Single mutations in a minibinder designed against Treponema TraR

The starting design was a 79-residue helical minibinder that rested its third, fourth and fifth helices against the conjugal transfer protein TraR from Treponema sp., or possibly one domain of it. All structures and effects described here were computed, and none was measured.

Starting design: SFLRRELRRFFPGKDEAIDDLFDFLEENGIRMSRIRQLYFIRKMRHGTAADAAAYLTVFFPISDDDAFRLKAIIEAIQQ

Target: MKKDFIEKQKQKLIELKNELLATINGHNEQVSDIAGVSEPGDEADIASQRIEGTLMNELGEQSTRRLNMINAALDRIEQNQYGICLLCEKPIPESRLEVLPYAPLCVDCQARQERRDR

Here is the predicted structure of the unmutated complex.
Amino acid sequence: MKKDFIEKQKQKLIELKNELLATINGHNEQVSDIAGVSEPGDEADIASQRIEGTLMNELGEQSTRRLNMINAALDRIEQNQYGICLLCEKPIPESRLEVLPYAPLCVDCQARQERRDR
Amino acid sequence: SFLRRELRRFFPGKDEAIDDLFDFLEENGIRMSRIRQLYFIRKMRHGTAADAAAYLTVFFPISDDDAFRLKAIIEAIQQ
């Protein structure tokens, strides 16, 4: 897998993580810029720092899973193992990783896992 | 709705594709807070269709097949 693609994916994963954390806070400056509304940031900054400690307790089940998957994908990048299916060790297609950057499994292994979890 | 109005403003002439997006959101029971709507609009305006689709998969249980369908809907809006 190309180094340029992996670096692009690393940045997308970091951005998704930051966006997930910011939605709990509700007072991200980038969001205010998009809306054209300037909101006071002082209380939001304090809440943002505390939210990481509270995040796992207040996240819904879906968001918690995705945060864990994002962190695991970032770890795989650091270990030079990004884009390799955890079950069959075949490459995960780049087209799949563009839409699901945190995906740990290829399509076939993911489908097999979903049937087993029934 | 705020989201539909803003998308029509930023993507003029794409009402049919925007309607397809809203049908997708309704089919999947997706309701976004204001802050998620703003981040989604930012992805729609400045990112690829894959980026915008990925954003929604973080918060909502969207199947892999539906994630690729969502990407295609967004591509039609961004063209």
């Amino acid at each position: 897998m190309k180094k340029d693609f992996i670096e692009k994916q690393k940045q997308k994963l970091i951005e998704l993580k930051n966006e997930l954390l910011a939605t709990i806070n509700g007072h991200n400056e980038q969001v205010s810029d998009i809306a054209g509304v300037s909101e006071p940031g002082d209380e939001a900054d304090i809440a943002s720092q505390r939210i990481e400690g509270t995040l796992m307790n207040e996240l819904g089940e879906q968001s918690t899973r995705r945060l864990n998957m994002i962190n695991a994908a970032l770890d795989r990048i650091e270990q030079n193992q990004y884009g390799i299916c955890l079950l069959c060790e075949k490459p995960i297609p780049e087209s799949r990783l563009e839409v699901l950057p945190y995906a740990p499994l290829c399509v076939d292994c993911q489908a097999r896992q979903e049937r087993r979890d029934r | 709705s705020f989201l539909r109005r803003e998308l029509r403003r930023f993507f003029p002439g794409k009402d049919e594709a925007i309607d397809d997006l809203f049908d997708f959101l309704e089919e999947n029971g997706i309701r976004m807070s204001r802050i998620r709507q703003l981040y989604f609009i930012r992805k729609m305006r400045h990112g690829t269709a894959a980026d915008a689709a990925a954003y929604l998969t973080v918060f909502f249980p969207i199947s892999d097949d539906d994630a690729f369908r969502l990407k295609a809907i967004i591509e039609a809006i961004q063209q």

Binder helix 3 lay along the target stretch from E15 to A35, offering both nonpolar and basic side chains. Helix 4 reached between target L16 and L20 on one side and target E98 to Y102 on the other, while helix 5 covered target S95, R96, V99 and L100. Each round compared one binder mutation with the parent sequence, meaning the best design up to that point.

Round 1 tested K43→H, which was expected to hurt. On helix 3, the lysine had formed salt bridges with target E15 and E19. Histidine kept a hydrogen bond and side-chain contact with E19 but no longer engaged E15, and binder Y39 lost touch with target A22. Being shorter and mostly uncharged, histidine was probably a poor partner for this acidic patch.

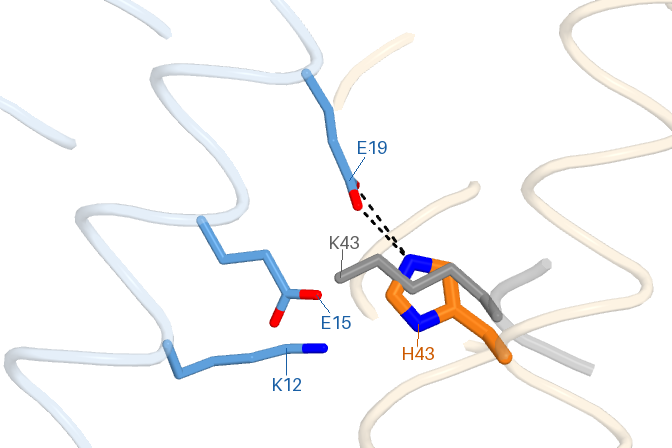
K43→H near target K12, E15 and E19, with the old side chain in gray, the new one in orange and target residues in blue. Throughout, dashed lines are the polar contacts of just the one model drawn; the description keeps to bonds found in a majority of the models.

In round 2, L38→D scored about level with the parent sequence. The helix 3 leucine had rested against target V31 and A35, whereas aspartate found no consistent partner. The binder moved, separating its Y39 from target A22 and its Y55 from target L16. The contacts did not explain why these losses cost so little, and the leucine was kept.

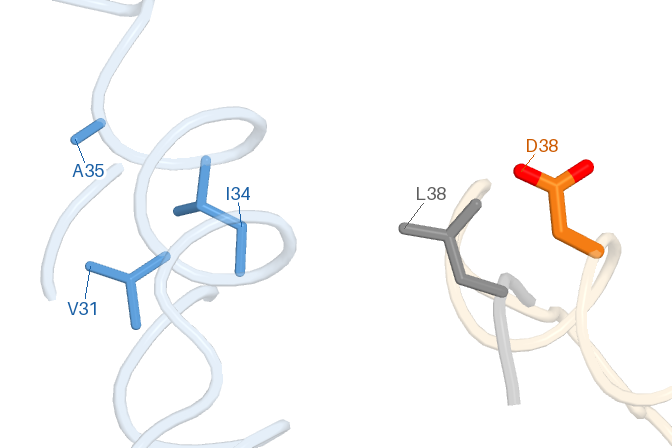
L38→D with target V31, I34 and A35.

V58→T, in round 3, was expected to be a much weaker binder. The valine, on helix 4, had nestled against target L16 and L20, and the variant could not be placed reliably on the target. Threonine has nearly the shape of valine but swaps a methyl for a hydroxyl, which suggested that a polar group was unwelcome beside these leucines.

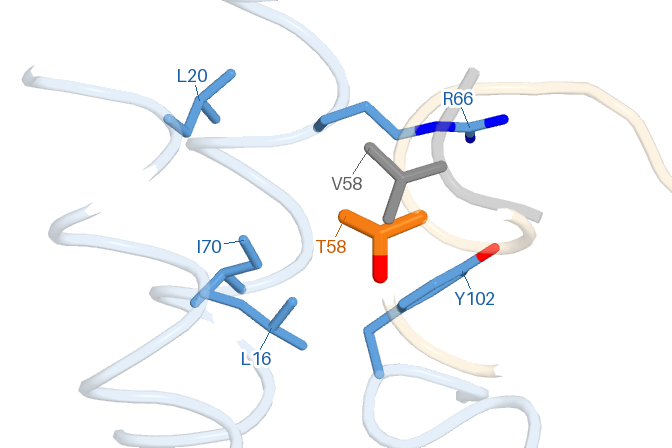
V58→T among target L16, L20, R66, I70 and Y102.

Round 4 changed the same position with V58→A and scored far below the parent sequence. Again no dependable binding arrangement emerged. Alanine is nonpolar but lacks the branches with which valine reached target L16 and L20. Together with the threonine result, this implied that the site needed both bulk and hydrophobic character.

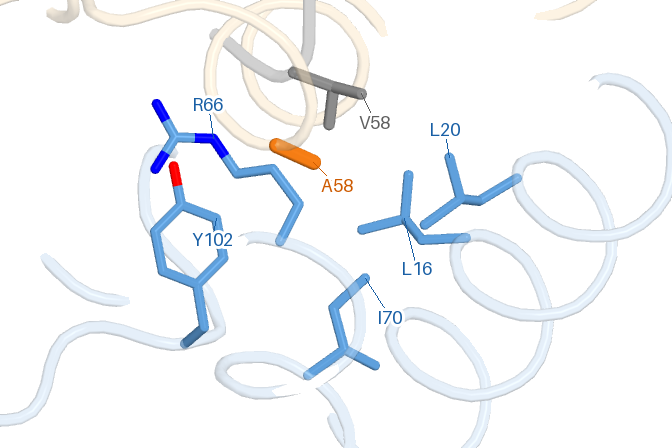
V58→A among target L16, L20, R66, I70 and Y102.

The mutation in round 5, K71→L, was expected to hurt badly. The helix 5 lysine had leaned on target V99, seemingly a natural partner for leucine, yet the variant's position on the target was uncertain. Loss of the positive charge near target E98 may have mattered, although the parent sequence showed no salt bridge there.

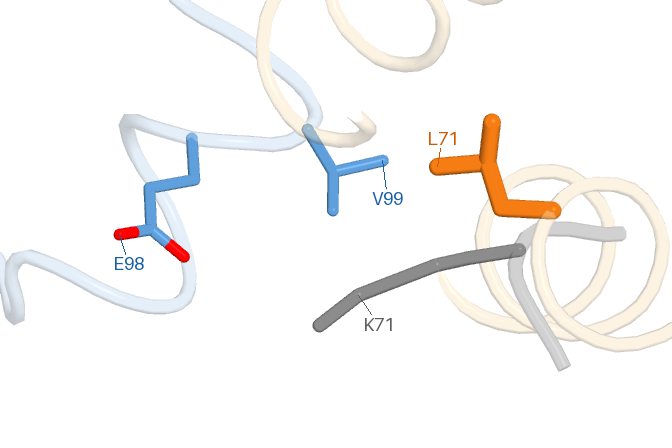
K71→L near target E98 and V99, with the variant superimposed on the earlier design's pose.

With A50→L in round 6, the design scored far below the parent sequence. The alanine on helix 4 had sat against target E98 and V99, and the leucine variant yielded no trustworthy complex. A plausible reading was that the helix approached the target too closely here to accommodate a larger side chain.

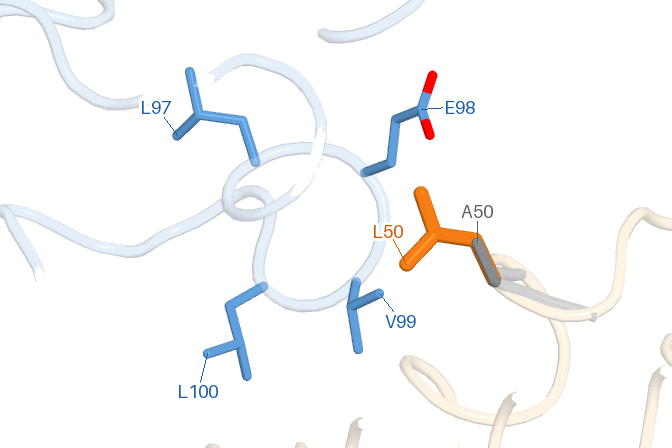
A50→L beside target L97, E98, V99 and L100, with the variant superimposed on the earlier design's pose.

Round 7 introduced L38→W, and the result was expected to be a weaker binder. Despite its large hydrophobic ring, tryptophan did not take over the leucine's contacts with target V31 and A35. As with aspartate, the binder shifted, and its Y39 and Y55 parted from target A22 and L16, respectively. The ring may have fitted poorly against these small side chains, but the similar contact losses left it unclear why aspartate had fared better.

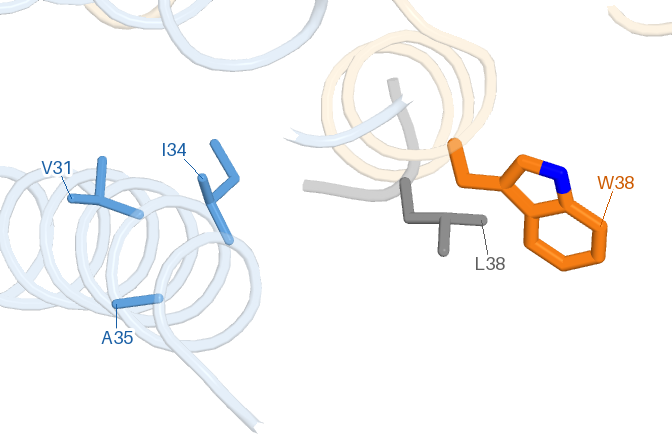
L38→W with target V31, I34 and A35.

D64→A was expected to hurt in round 8. On helix 5, the aspartate had formed a salt bridge with target R96 and touched L100, while lying near the like charge of target E114. Alanine only grazed R96 and L100. Binder A54 gained contact with target V99 and binder T57 a backbone hydrogen bond to target Y102, but binder Y39 and F68 lost target A22 and R96, respectively. The salt bridge was apparently worth more than relief from the nearby repulsion.

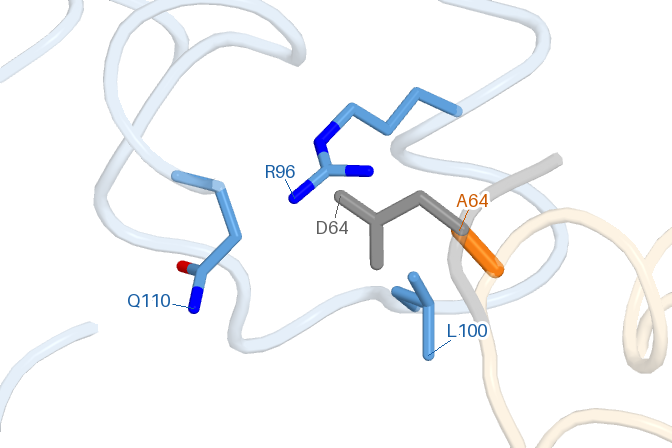
D64→A near target R96, L100 and Q110.

In round 9, A53→S scored far below the parent sequence. This helix 4 alanine had made only glancing contact with target V99, yet the serine variant could not be positioned with any certainty. So light a contact did not account for the result. Serine favors helices less than alanine does and may have unsettled helix 4.

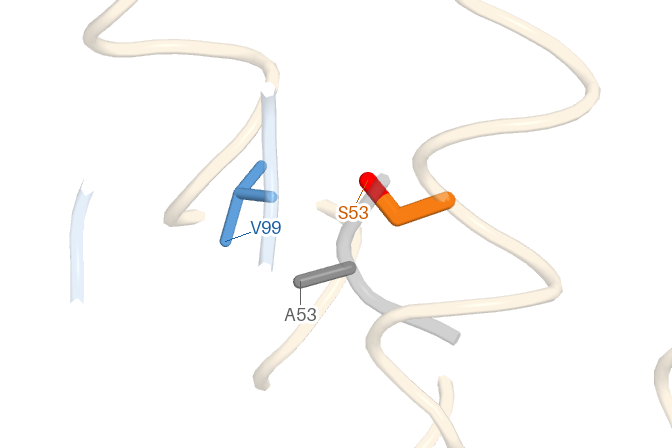
A53→S next to target V99.

The neighboring mutation A54→V, in round 10, was expected to hurt severely. Alanine had touched target P101, and valine extended this to L16 and V99, while binder I35 gained target N28. However, binder Y39, A50 and Y55 lost their respective contacts with target A22, E98 and L16. The branched side chain probably acted as a wedge, making contacts of its own at the expense of the surrounding fit.

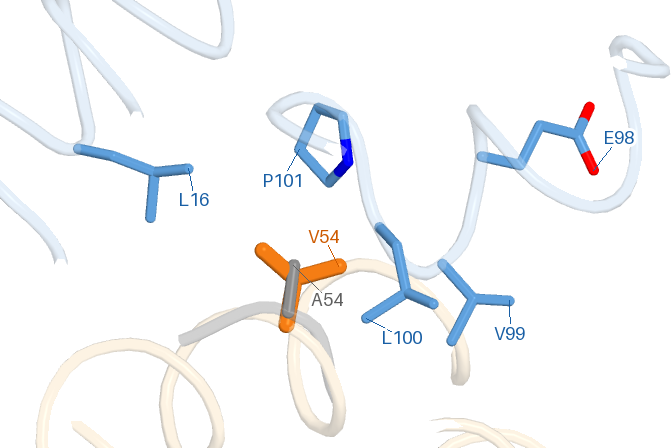
A54→V among target L16, E98, V99, L100 and P101.

Round 11 tried K71→M, which was expected to be a much weaker binder. Methionine preserved the contact with target V99, and binder I35 picked up target N28, but binder Y39 and Y55 came away from target A22 and L16. Since both leucine and methionine had fared badly, lysine seemed to contribute more than its carbon chain, possibly through its charge.

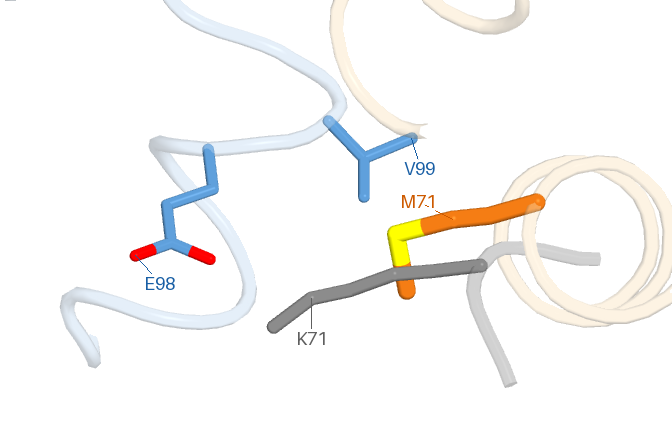
K71→M near target E98 and V99.

F60→M scored below the parent sequence in round 12. The phenylalanine, in the loop after helix 4, had only brushed target Q62, and methionine brushed Q62 and R66. These marginal contacts offered no explanation, though the ring may have helped to hold the binder's own loop in shape.

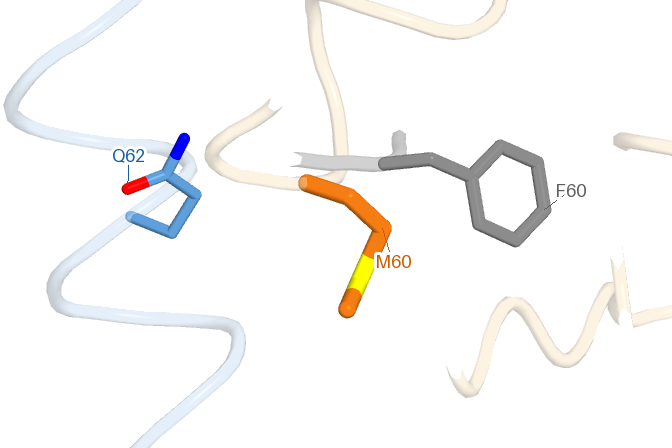
F60→M near target Q62.

Round 13 tested Y55→F, which was expected to help. On helix 4, phenylalanine lay against target L16 and E19 just as tyrosine had, and binder P61 gained contact with target Q62. The tyrosine hydroxyl had shown no hydrogen bond to the target, so removing it may have spared the cost of burying a polar group. This variant became the parent sequence.

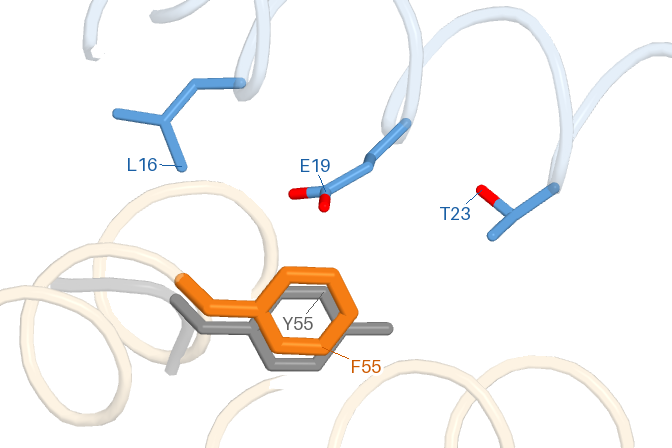
Y55→F with target L16, E19 and T23.

K43→H was repeated in round 14, now alongside F55, and scored far below the new parent sequence. Once more, the salt bridges to target E15 and E19 gave way to a hydrogen bond and contact with E19 alone. The same direction of effect in both backgrounds strengthened the case for a long, positively charged side chain here.

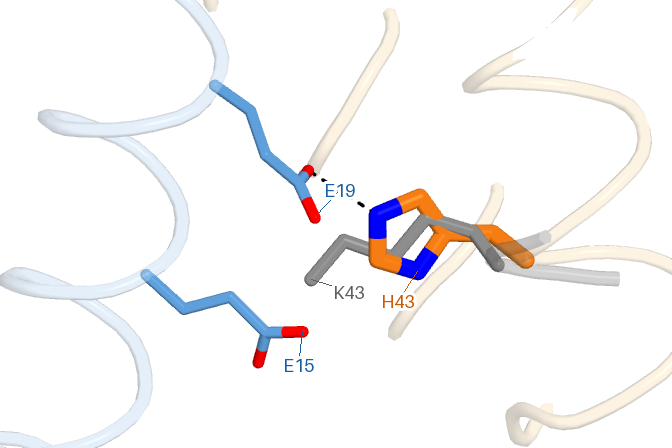
K43→H near target E15 and E19.

In round 15, F68→T was expected to hurt greatly. The helix 5 ring had covered target S95, R96 and V99, whereas threonine kept no lasting hold on the target. Binder P61 and D64 also lost target Q62 and L100, respectively. New interactions appeared from binder L38 to target V37, from binder T57 to target Y102 through a backbone hydrogen bond, and from binder K71 to target E98 through a salt bridge. They evidently could not replace the broad aromatic surface.

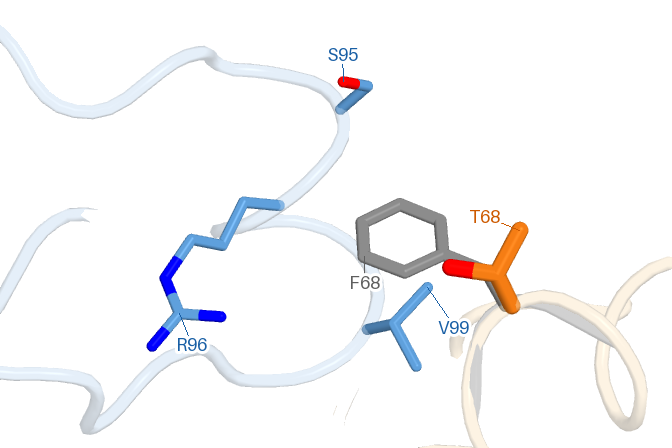
F68→T beside target S95, R96 and V99.

R34→Y, in round 16, was expected to make little difference. The helix 3 arginine had just reached target D45. Tyrosine settled against target P40, G41, D45 and Q49 and hydrogen-bonded to the G41 backbone, while binder L38 gained target V37. The contacts did not show why this wider footprint brought no benefit, and the mutation was not carried forward.

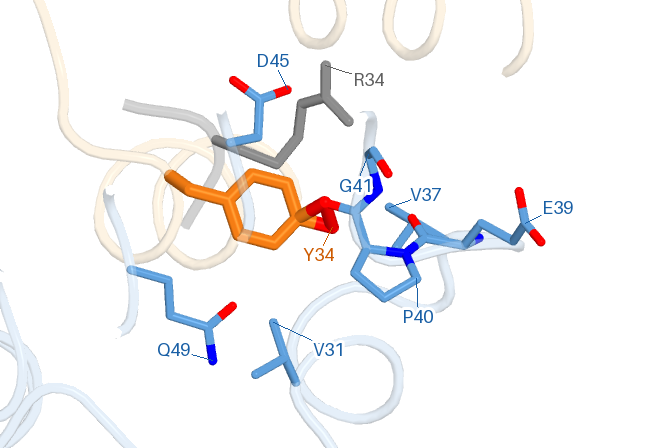
R34→Y near target V31, V37, E39, P40, G41, D45 and Q49.

Round 17 introduced L38→E, which scored far below the parent sequence. The leucine had been in contact with target V31 and A35, and the glutamate variant had no reliable placement. Charge alone was an inadequate explanation, since aspartate had been tolerated, albeit before Y55→F. Glutamate's greater length may have pushed its carboxylate into the nonpolar patch.

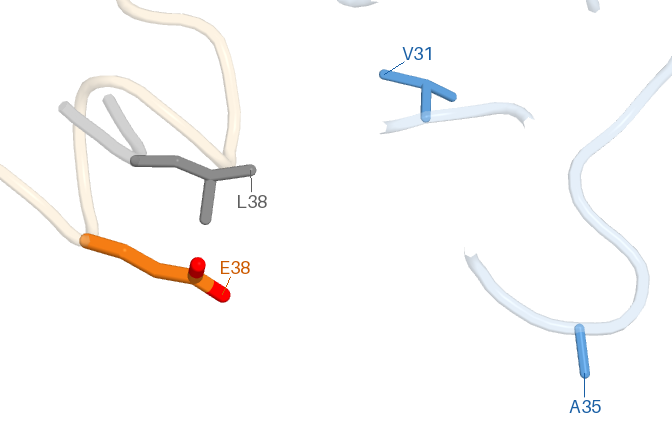
L38→E with target V31 and A35.

With F55→L in round 18, the design was expected to be a stronger binder. Leucine kept the contacts with target L16 and E19. Binder V58 additionally reached target I70 and Y102, and binder R9, on helix 1, formed a hydrogen bond to the backbone of target G36. The smaller nonpolar side chain probably let helix 4 seat more closely, and the mutation was retained.

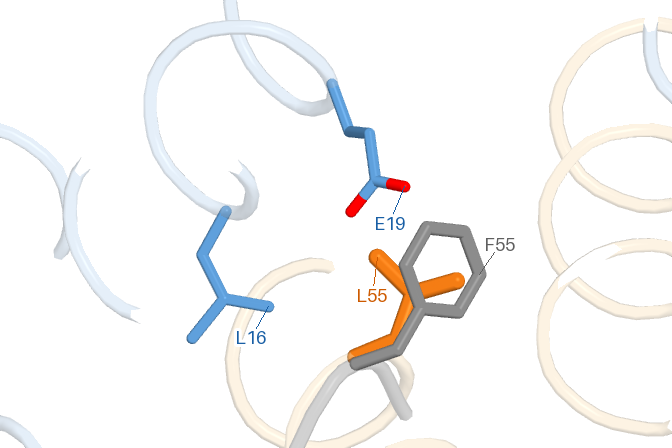
F55→L with target L16 and E19.

This variant was the best design overall and scored far above the starting design, with a confidently predicted interface. It differed from the start only by Y55→L, reached by way of phenylalanine.

Final design: SFLRRELRRFFPGKDEAIDDLFDFLEENGIRMSRIRQLYFIRKMRHGTAADAAALLTVFFPISDDDAFRLKAIIEAIQQ

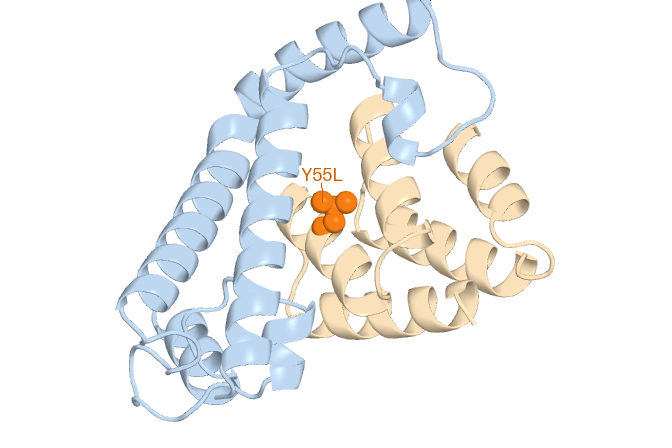
The final complex, with the target in pale blue, the binder in pale orange and the side chain that differs from the start as orange spheres.

Overall, the predictions favored a snug hydrophobic center on binder helix 4. Position 55, facing target L16 and E19, did best with leucine, followed by phenylalanine and then tyrosine. Position 58 called for the nonpolar bulk of valine against target L16, L20, I70 and Y102. Alanine was preferred at positions 50, 53 and 54, along target E98 to P101. On the flanks, the predictions favored lysine at 43 for target E15 and E19, aspartate at 64 for target R96, and phenylalanine at 68 over target S95, R96 and V99. No tested replacement improved on binder L38, F60 or K71. Binder Y39, D51, T57 and F59 also contributed contacts but were never varied.

The predictions argued against larger side chains at binder positions 50 and 54, hydroxyl groups at 53, 55 and 58, and smaller side chains at 58 and 68. They also disfavored removing the charges at 43, 64 and 71, and placing tryptophan or glutamate at 38. Extra contacts at the mutated residue were not enough for a predicted gain, and both improvements came from trimming a side chain while preserving its contacts with the target.